Interviewer: The target is a RelE/StbE family mRNA interferase toxin from a type II toxin-antitoxin system of Gammaproteobacteria.

Target sequence: MRVRWLALALRDLEGITDYIAQDSPGAALRMADRIELCVQGLERHPEQGRAGRVSSTRELVVTSTPYLVVYRLNTQSVDILRVLHGAQQWPPGGS

Starting antibody Fv: VH: EVQLVQSGAEVKKPGESLRISCKGSGYTAIYKFMEWVRQMPGKGLEWMGDIFLQYSYTNYSPSFQGHVTISADKSISTAYLQWSSLKASDTAMYYCARDTGFATNILAYWGQGTLVTVSS VL: DIVMTQTPLSLPVTPGEPASISCKSSQSLYDELTEKNRLTWYLQKPGQSPQLLIYWASKRESGVPDRFSGSGSGTDFTLKISRVEAEDVGVYYCQNILSEIFTFGQGTKLEIK

Designer: All structures and binding effects here are computed predictions rather than measurements.

Interviewer: Following H:Y55L, how does binding compare with the starting antibody?

Designer: H: and L: mark the heavy and light chains, each numbered sequentially, and target residues have no prefix. H:Tyr55 in CDR-H2 touches Trp5, Leu10 and Glu36, hydrogen bonding to the last. The mutant is predicted to bind better and becomes the working design. Leucine keeps only the Trp5 contact, and a few contacts elsewhere disappear. A smaller nonpolar group may suit that tryptophan, but the contacts don't explain the gain.

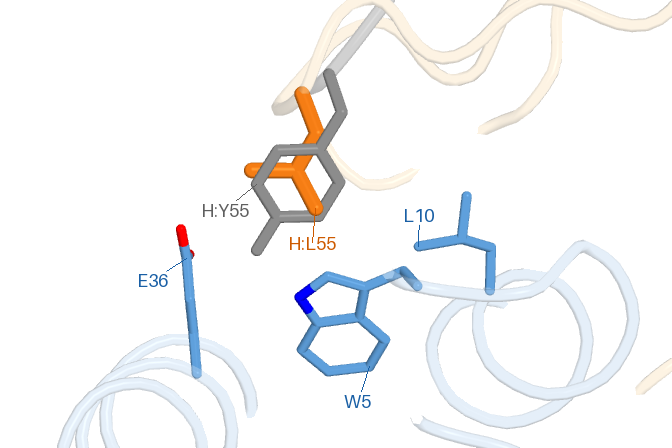
H:Y55L, with the old side chain gray, the new one orange, and target Trp5, Leu10 and Glu36 blue. Here and below, any dashes link polar atoms that lie close in one sampled model; some don't hold up in repeat predictions, and the text doesn't count them.

Interviewer: Up, down or flat: how does L:L33R affect binding?

Designer: L:Leu33 in CDR-L1 rests against Pro92. The prediction is flat, so leucine stays. Arginine sits near the similarly charged Arg82, apparently at little net cost.

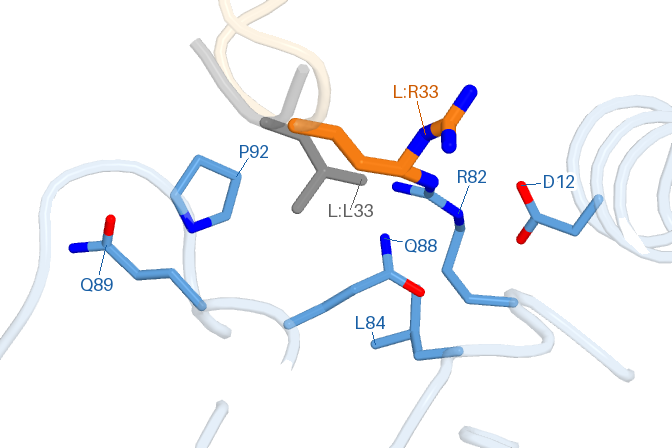
L:L33R with target Arg82, Leu84 and Pro92.

Interviewer: Would H:F33Y hurt the binder's grip?

Designer: H:Phe33 in CDR-H1 lies against Leu10, Arg11 and Glu14, with a backbone hydrogen bond to Glu14. Yes, predicted binding weakens greatly. No reliable pose emerges, so it is only a guess that the added hydroxyl lacks room.

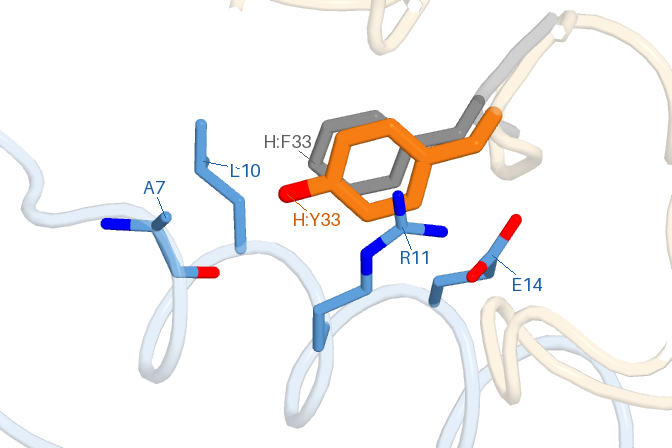
H:F33Y laid onto the earlier design's pose, with target Leu10, Arg11 and Glu14.

Interviewer: Is H:A103G an upgrade?

Designer: H:Ala103 in CDR-H3 only grazes Arg11 and Gly15. Yes, it is a predicted upgrade, and it joins the working design. Glycine makes a backbone hydrogen bond to Glu14, and H:Phe102 gains one to Asp18, although H:Phe33 loses its hold on Glu14. Removing the methyl probably lets the loop settle against the target helix.

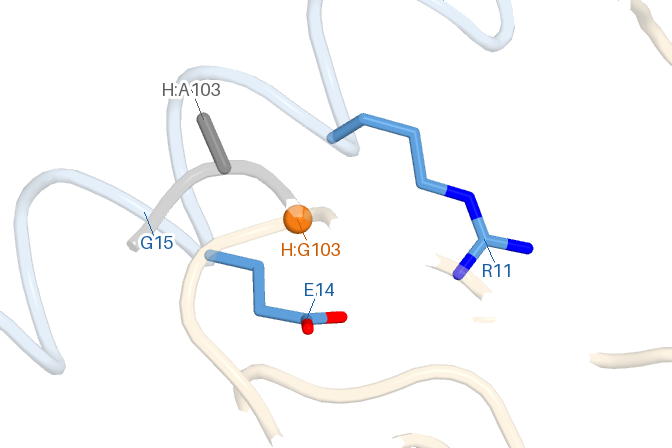
H:A103G with target Arg11, Glu14 and Gly15.

Interviewer: What does H:Y31N do to affinity?

Designer: H:Tyr31 in CDR-H1 spans Leu13, Thr17, Leu29 and Ala32 and hydrogen bonds to Asp33. The mutation sharply reduces predicted affinity. Asparagine keeps Leu13 and Thr17, hydrogen bonding to the threonine, but misses the rest, and H:Tyr27 leaves Pro25. A small amide seems a poor substitute for a ring on this largely nonpolar helical surface.

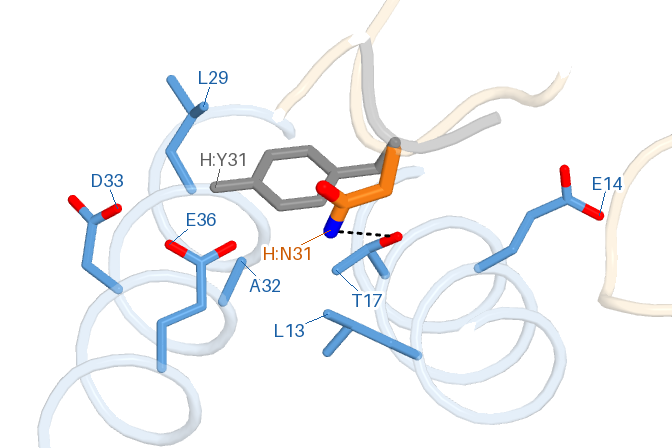
H:Y31N with target Leu13, Thr17, Leu29, Ala32 and Asp33.

Interviewer: Following H:Y57S+H:N105T, how does the binder compare with the working design?

Designer: H:Tyr57 in CDR-H2 contacts Trp5 and Leu10 and hydrogen bonds to the Trp5 backbone. H:Asn105 in CDR-H3 touches and hydrogen bonds to Arg11. This design is predicted to bind better, and both mutations are kept. Serine only brushes Trp5 and Leu10, threonine meets Arg11 without the hydrogen bond, and L:Phe102 gains contact with that arginine. Packing around Arg11 may improve, but neither mutation can be credited alone.

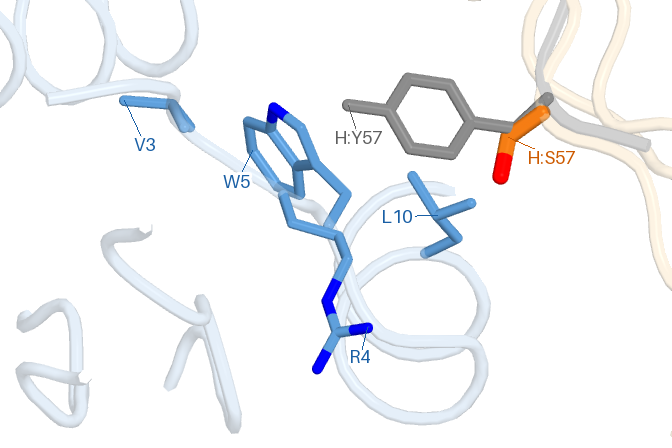
H:Y57S with target Trp5 and Leu10.

Interviewer: Is binding up, down or flat with H:L55E?

Designer: H:Leu55 leans on Trp5. Predicted binding goes far down. Glutamate lands near Glu36, which loses its hydrogen bond with H:Tyr31 and its packing with H:Gln54. Charge repulsion and the lost nonpolar contact are the likely causes.

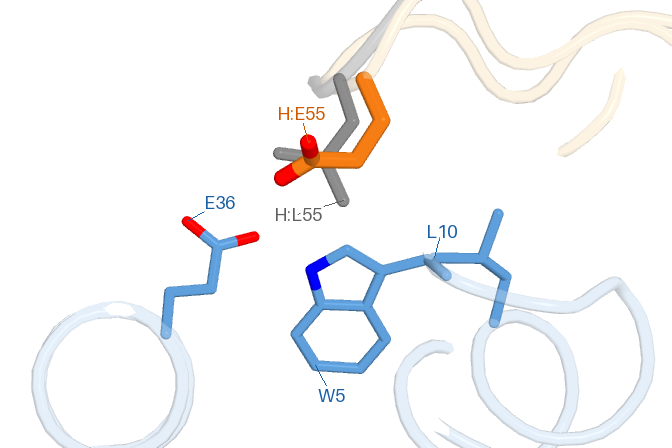
H:L55E with target Trp5, Leu10 and Glu36.

Interviewer: Would H:L55H+H:F102S hurt the grip?

Designer: H:Leu55 touches Trp5, while H:Phe102 in CDR-H3 covers Asp18, Tyr19 and Gln22 and makes a backbone hydrogen bond to Asp18. Yes, binding is expected to weaken. Histidine reaches Trp5, Leu10 and Glu36, hydrogen bonding to Glu36 as H:Gln54 lets go of it. Serine touches only Gly15, and the backbone bond to Glu14 passes from H:Gly103 to H:Phe33. Losing the phenyl ring may matter, but the two effects aren't separated.

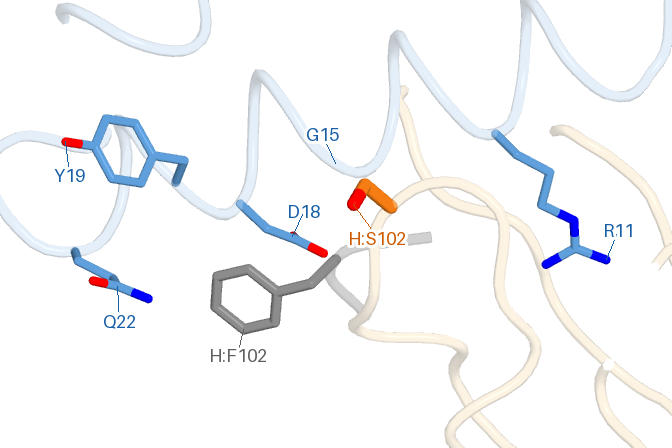
H:F102S with target Gly15, Asp18, Tyr19 and Gln22.

Interviewer: Is H:E35D an upgrade?

Designer: H:Glu35 in CDR-H1 forms a salt bridge with Arg11. The prediction is more of a sidegrade, so glutamate stays. The shorter aspartate has no stable target contact. Meanwhile H:Tyr27 picks up Leu29, H:Tyr31 settles against Glu36, and H:Lys32 leaves Glu14. Other binder acids around Arg11 may make this bridge dispensable.

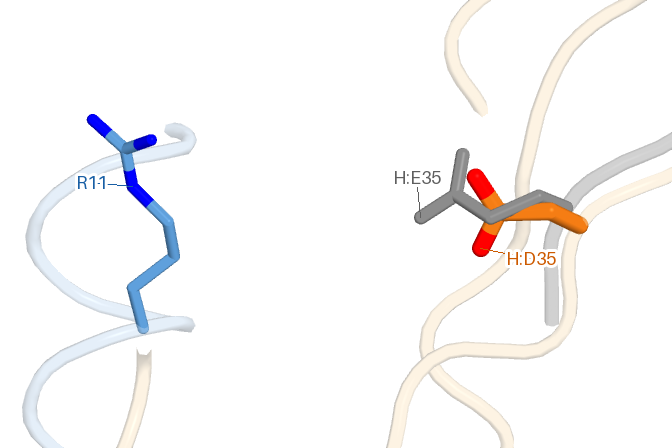
H:E35D with target Arg11.

Interviewer: What does H:F102N do to affinity?

Designer: H:Phe102 lies across Asp18, Tyr19 and Gln22, with its backbone bond to Asp18. Computed affinity falls steeply. Asparagine merely skims Gly15 and Asp18, the Glu14 backbone bond again moves from H:Gly103 to H:Phe33, and L:Phe102 leaves Arg11. This single mutation suggests that the ring both covers the helix and positions the loop.

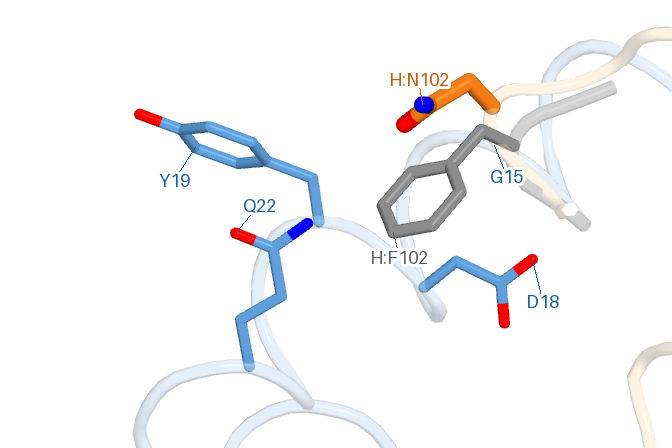
H:F102N with target Gly15, Asp18, Tyr19 and Gln22.

Interviewer: How does H:Y31W compare with the working design?

Designer: H:Tyr31 contacts Leu13, Thr17, Leu29 and Ala32, and its hydrogen bond now goes to Glu36. The mutant is predicted to bind worse. Tryptophan touches Leu13, Thr17, Ala32, Asp33 and Glu36, but loses Leu29 and the hydrogen bond. Aromatic bulk apparently cannot replace tyrosine's shape and hydroxyl.

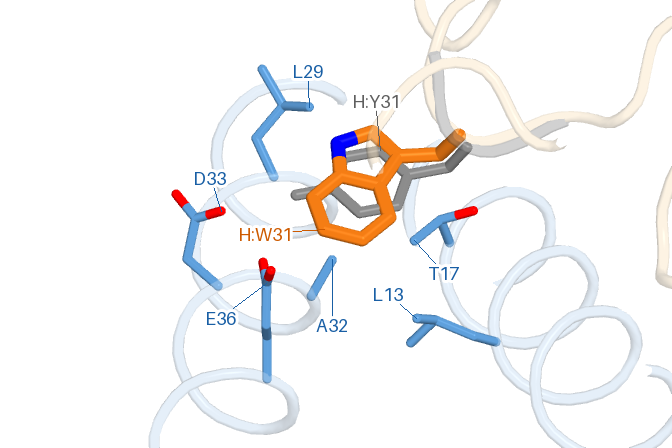
H:Y31W with target Leu13, Thr17, Leu29, Ala32, Asp33 and Glu36.

Interviewer: Up, down or flat for H:Y31D?

Designer: This replaces the same tyrosine, spanning that patch and bonding to Glu36. The prediction is down. Aspartate retains only Leu13 and Thr17 and puts negative charge near Glu36, which loses its hydrogen bond with H:Gln54. Repulsion may contribute, but neutral asparagine also fares badly, so lost coverage is the likelier shared cause.

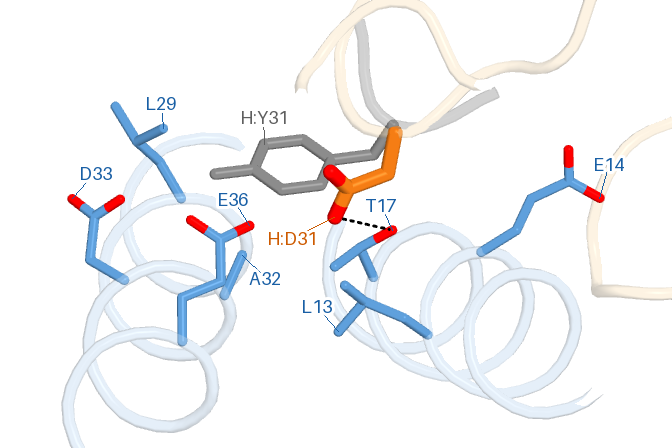
H:Y31D with target Leu13, Thr17, Leu29, Ala32 and Glu36.

Interviewer: Would H:G103R hurt the grip?

Designer: H:Gly103 makes a backbone hydrogen bond to Glu14. Yes, modelled binding is much weaker. Arginine finds no lasting partner, H:Phe102 loses its backbone bond to Asp18, and H:Asp99 loses a salt bridge with Arg11, although H:Phe33 regains Glu14. Since glycine also beats alanine, a side chain here probably obstructs the loop's close approach.

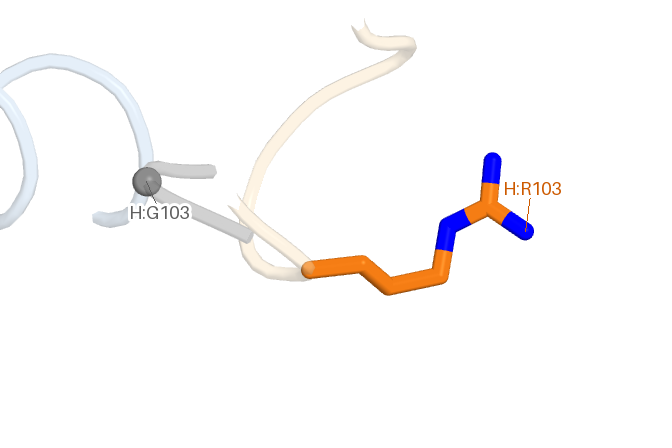
H:G103R with the old binder laid onto the new pose and no target residue near enough to draw.

Interviewer: Is H:T104S+L:L33R an upgrade?

Designer: H:Thr104 in CDR-H3 grazes Glu14, and L:Leu33 rests on Pro92. Yes, it is a predicted upgrade, and both enter the working design. Serine still only grazes Glu14, while arginine lies against Leu8 and near Arg82. L:L33R alone is neutral in an earlier design, so the gain could come from serine, the pairing or the changed background. The contacts don't settle it.

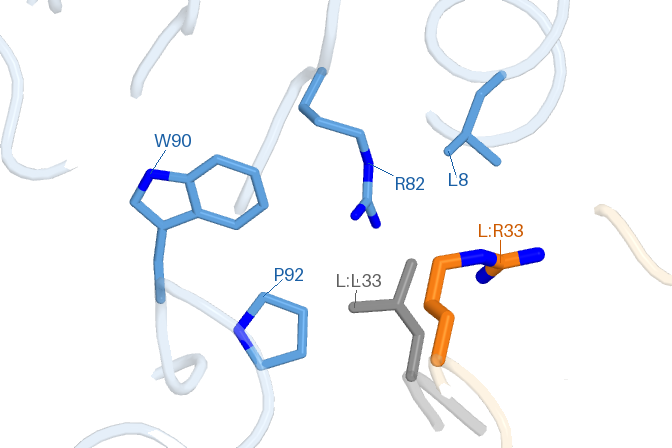
L:L33R with target Leu8, Arg82, Trp90 and Pro92.

Interviewer: What does H:Y31S do to affinity?

Designer: H:Tyr31 now touches Leu13, Thr17, Leu29, Ala32 and Glu36 and hydrogen bonds to Asp33. The mutation greatly reduces predicted affinity. Serine keeps only Thr17, and H:Thr28 loses a hydrogen bond to Asp18. Again, a short polar side chain seems unable to span the patch.

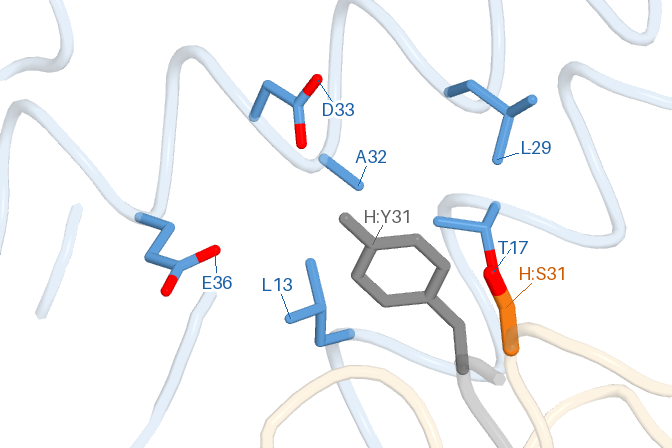
H:Y31S with target Leu13, Thr17, Leu29, Ala32, Asp33 and Glu36.

Interviewer: Which design is best overall?

Designer: The one carrying H:Y55L+H:Y57S+H:A103G+H:T104S+H:N105T+L:L33R. It is predicted to bind far better than the start, with a confidently modelled interface.

Final sequence: VH: EVQLVQSGAEVKKPGESLRISCKGSGYTAIYKFMEWVRQMPGKGLEWMGDIFLQLSSTNYSPSFQGHVTISADKSISTAYLQWSSLKASDTAMYYCARDTGFGSTILAYWGQGTLVTVSS VL: DIVMTQTPLSLPVTPGEPASISCKSSQSLYDERTEKNRLTWYLQKPGQSPQLLIYWASKRESGVPDRFSGSGSGTDFTLKISRVEAEDVGVYYCQNILSEIFTFGQGTKLEIK

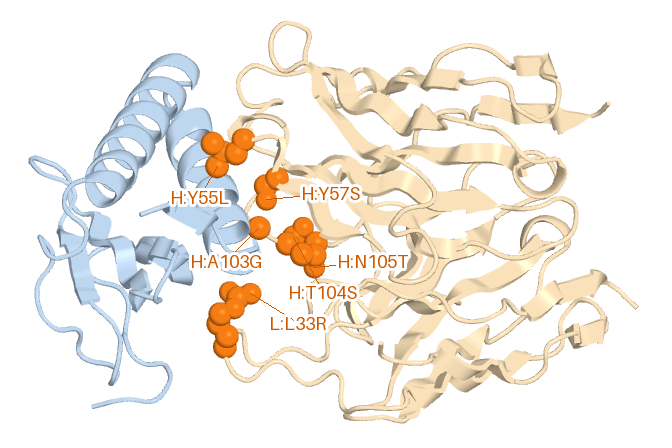
The whole final complex, with the target pale blue, the binder pale orange and side chains that differ from the start as orange spheres.

Interviewer: What does this target want from a binder?

Designer: The predictions favor specific aromatic rings against its helices: H:Tyr31 over Leu13, Thr17, Leu29 and Ala32, H:Phe33 against Leu10 and Arg11, and H:Phe102 across Asp18, Tyr19 and Gln22. They favor H:Gly103, which seems to allow backbone bonds to Glu14 and Asp18, and nonpolar H:Leu55 beside Trp5.

In the model, H:Lys32 pairs with Asp18, while H:Glu35, H:Asp50 and H:Asp99 surround Arg11, though shortening H:Glu35 is tolerated. Small H:Ser57, H:Ser104 and H:Thr105, along with L:Arg33, are favored only as members of pairs.

The predictions argue against short polar residues or tryptophan in place of H:Tyr31, a hydroxyl on H:Phe33, a small polar replacement for H:Phe102, bulk at H:Gly103, and new acids beside Glu36.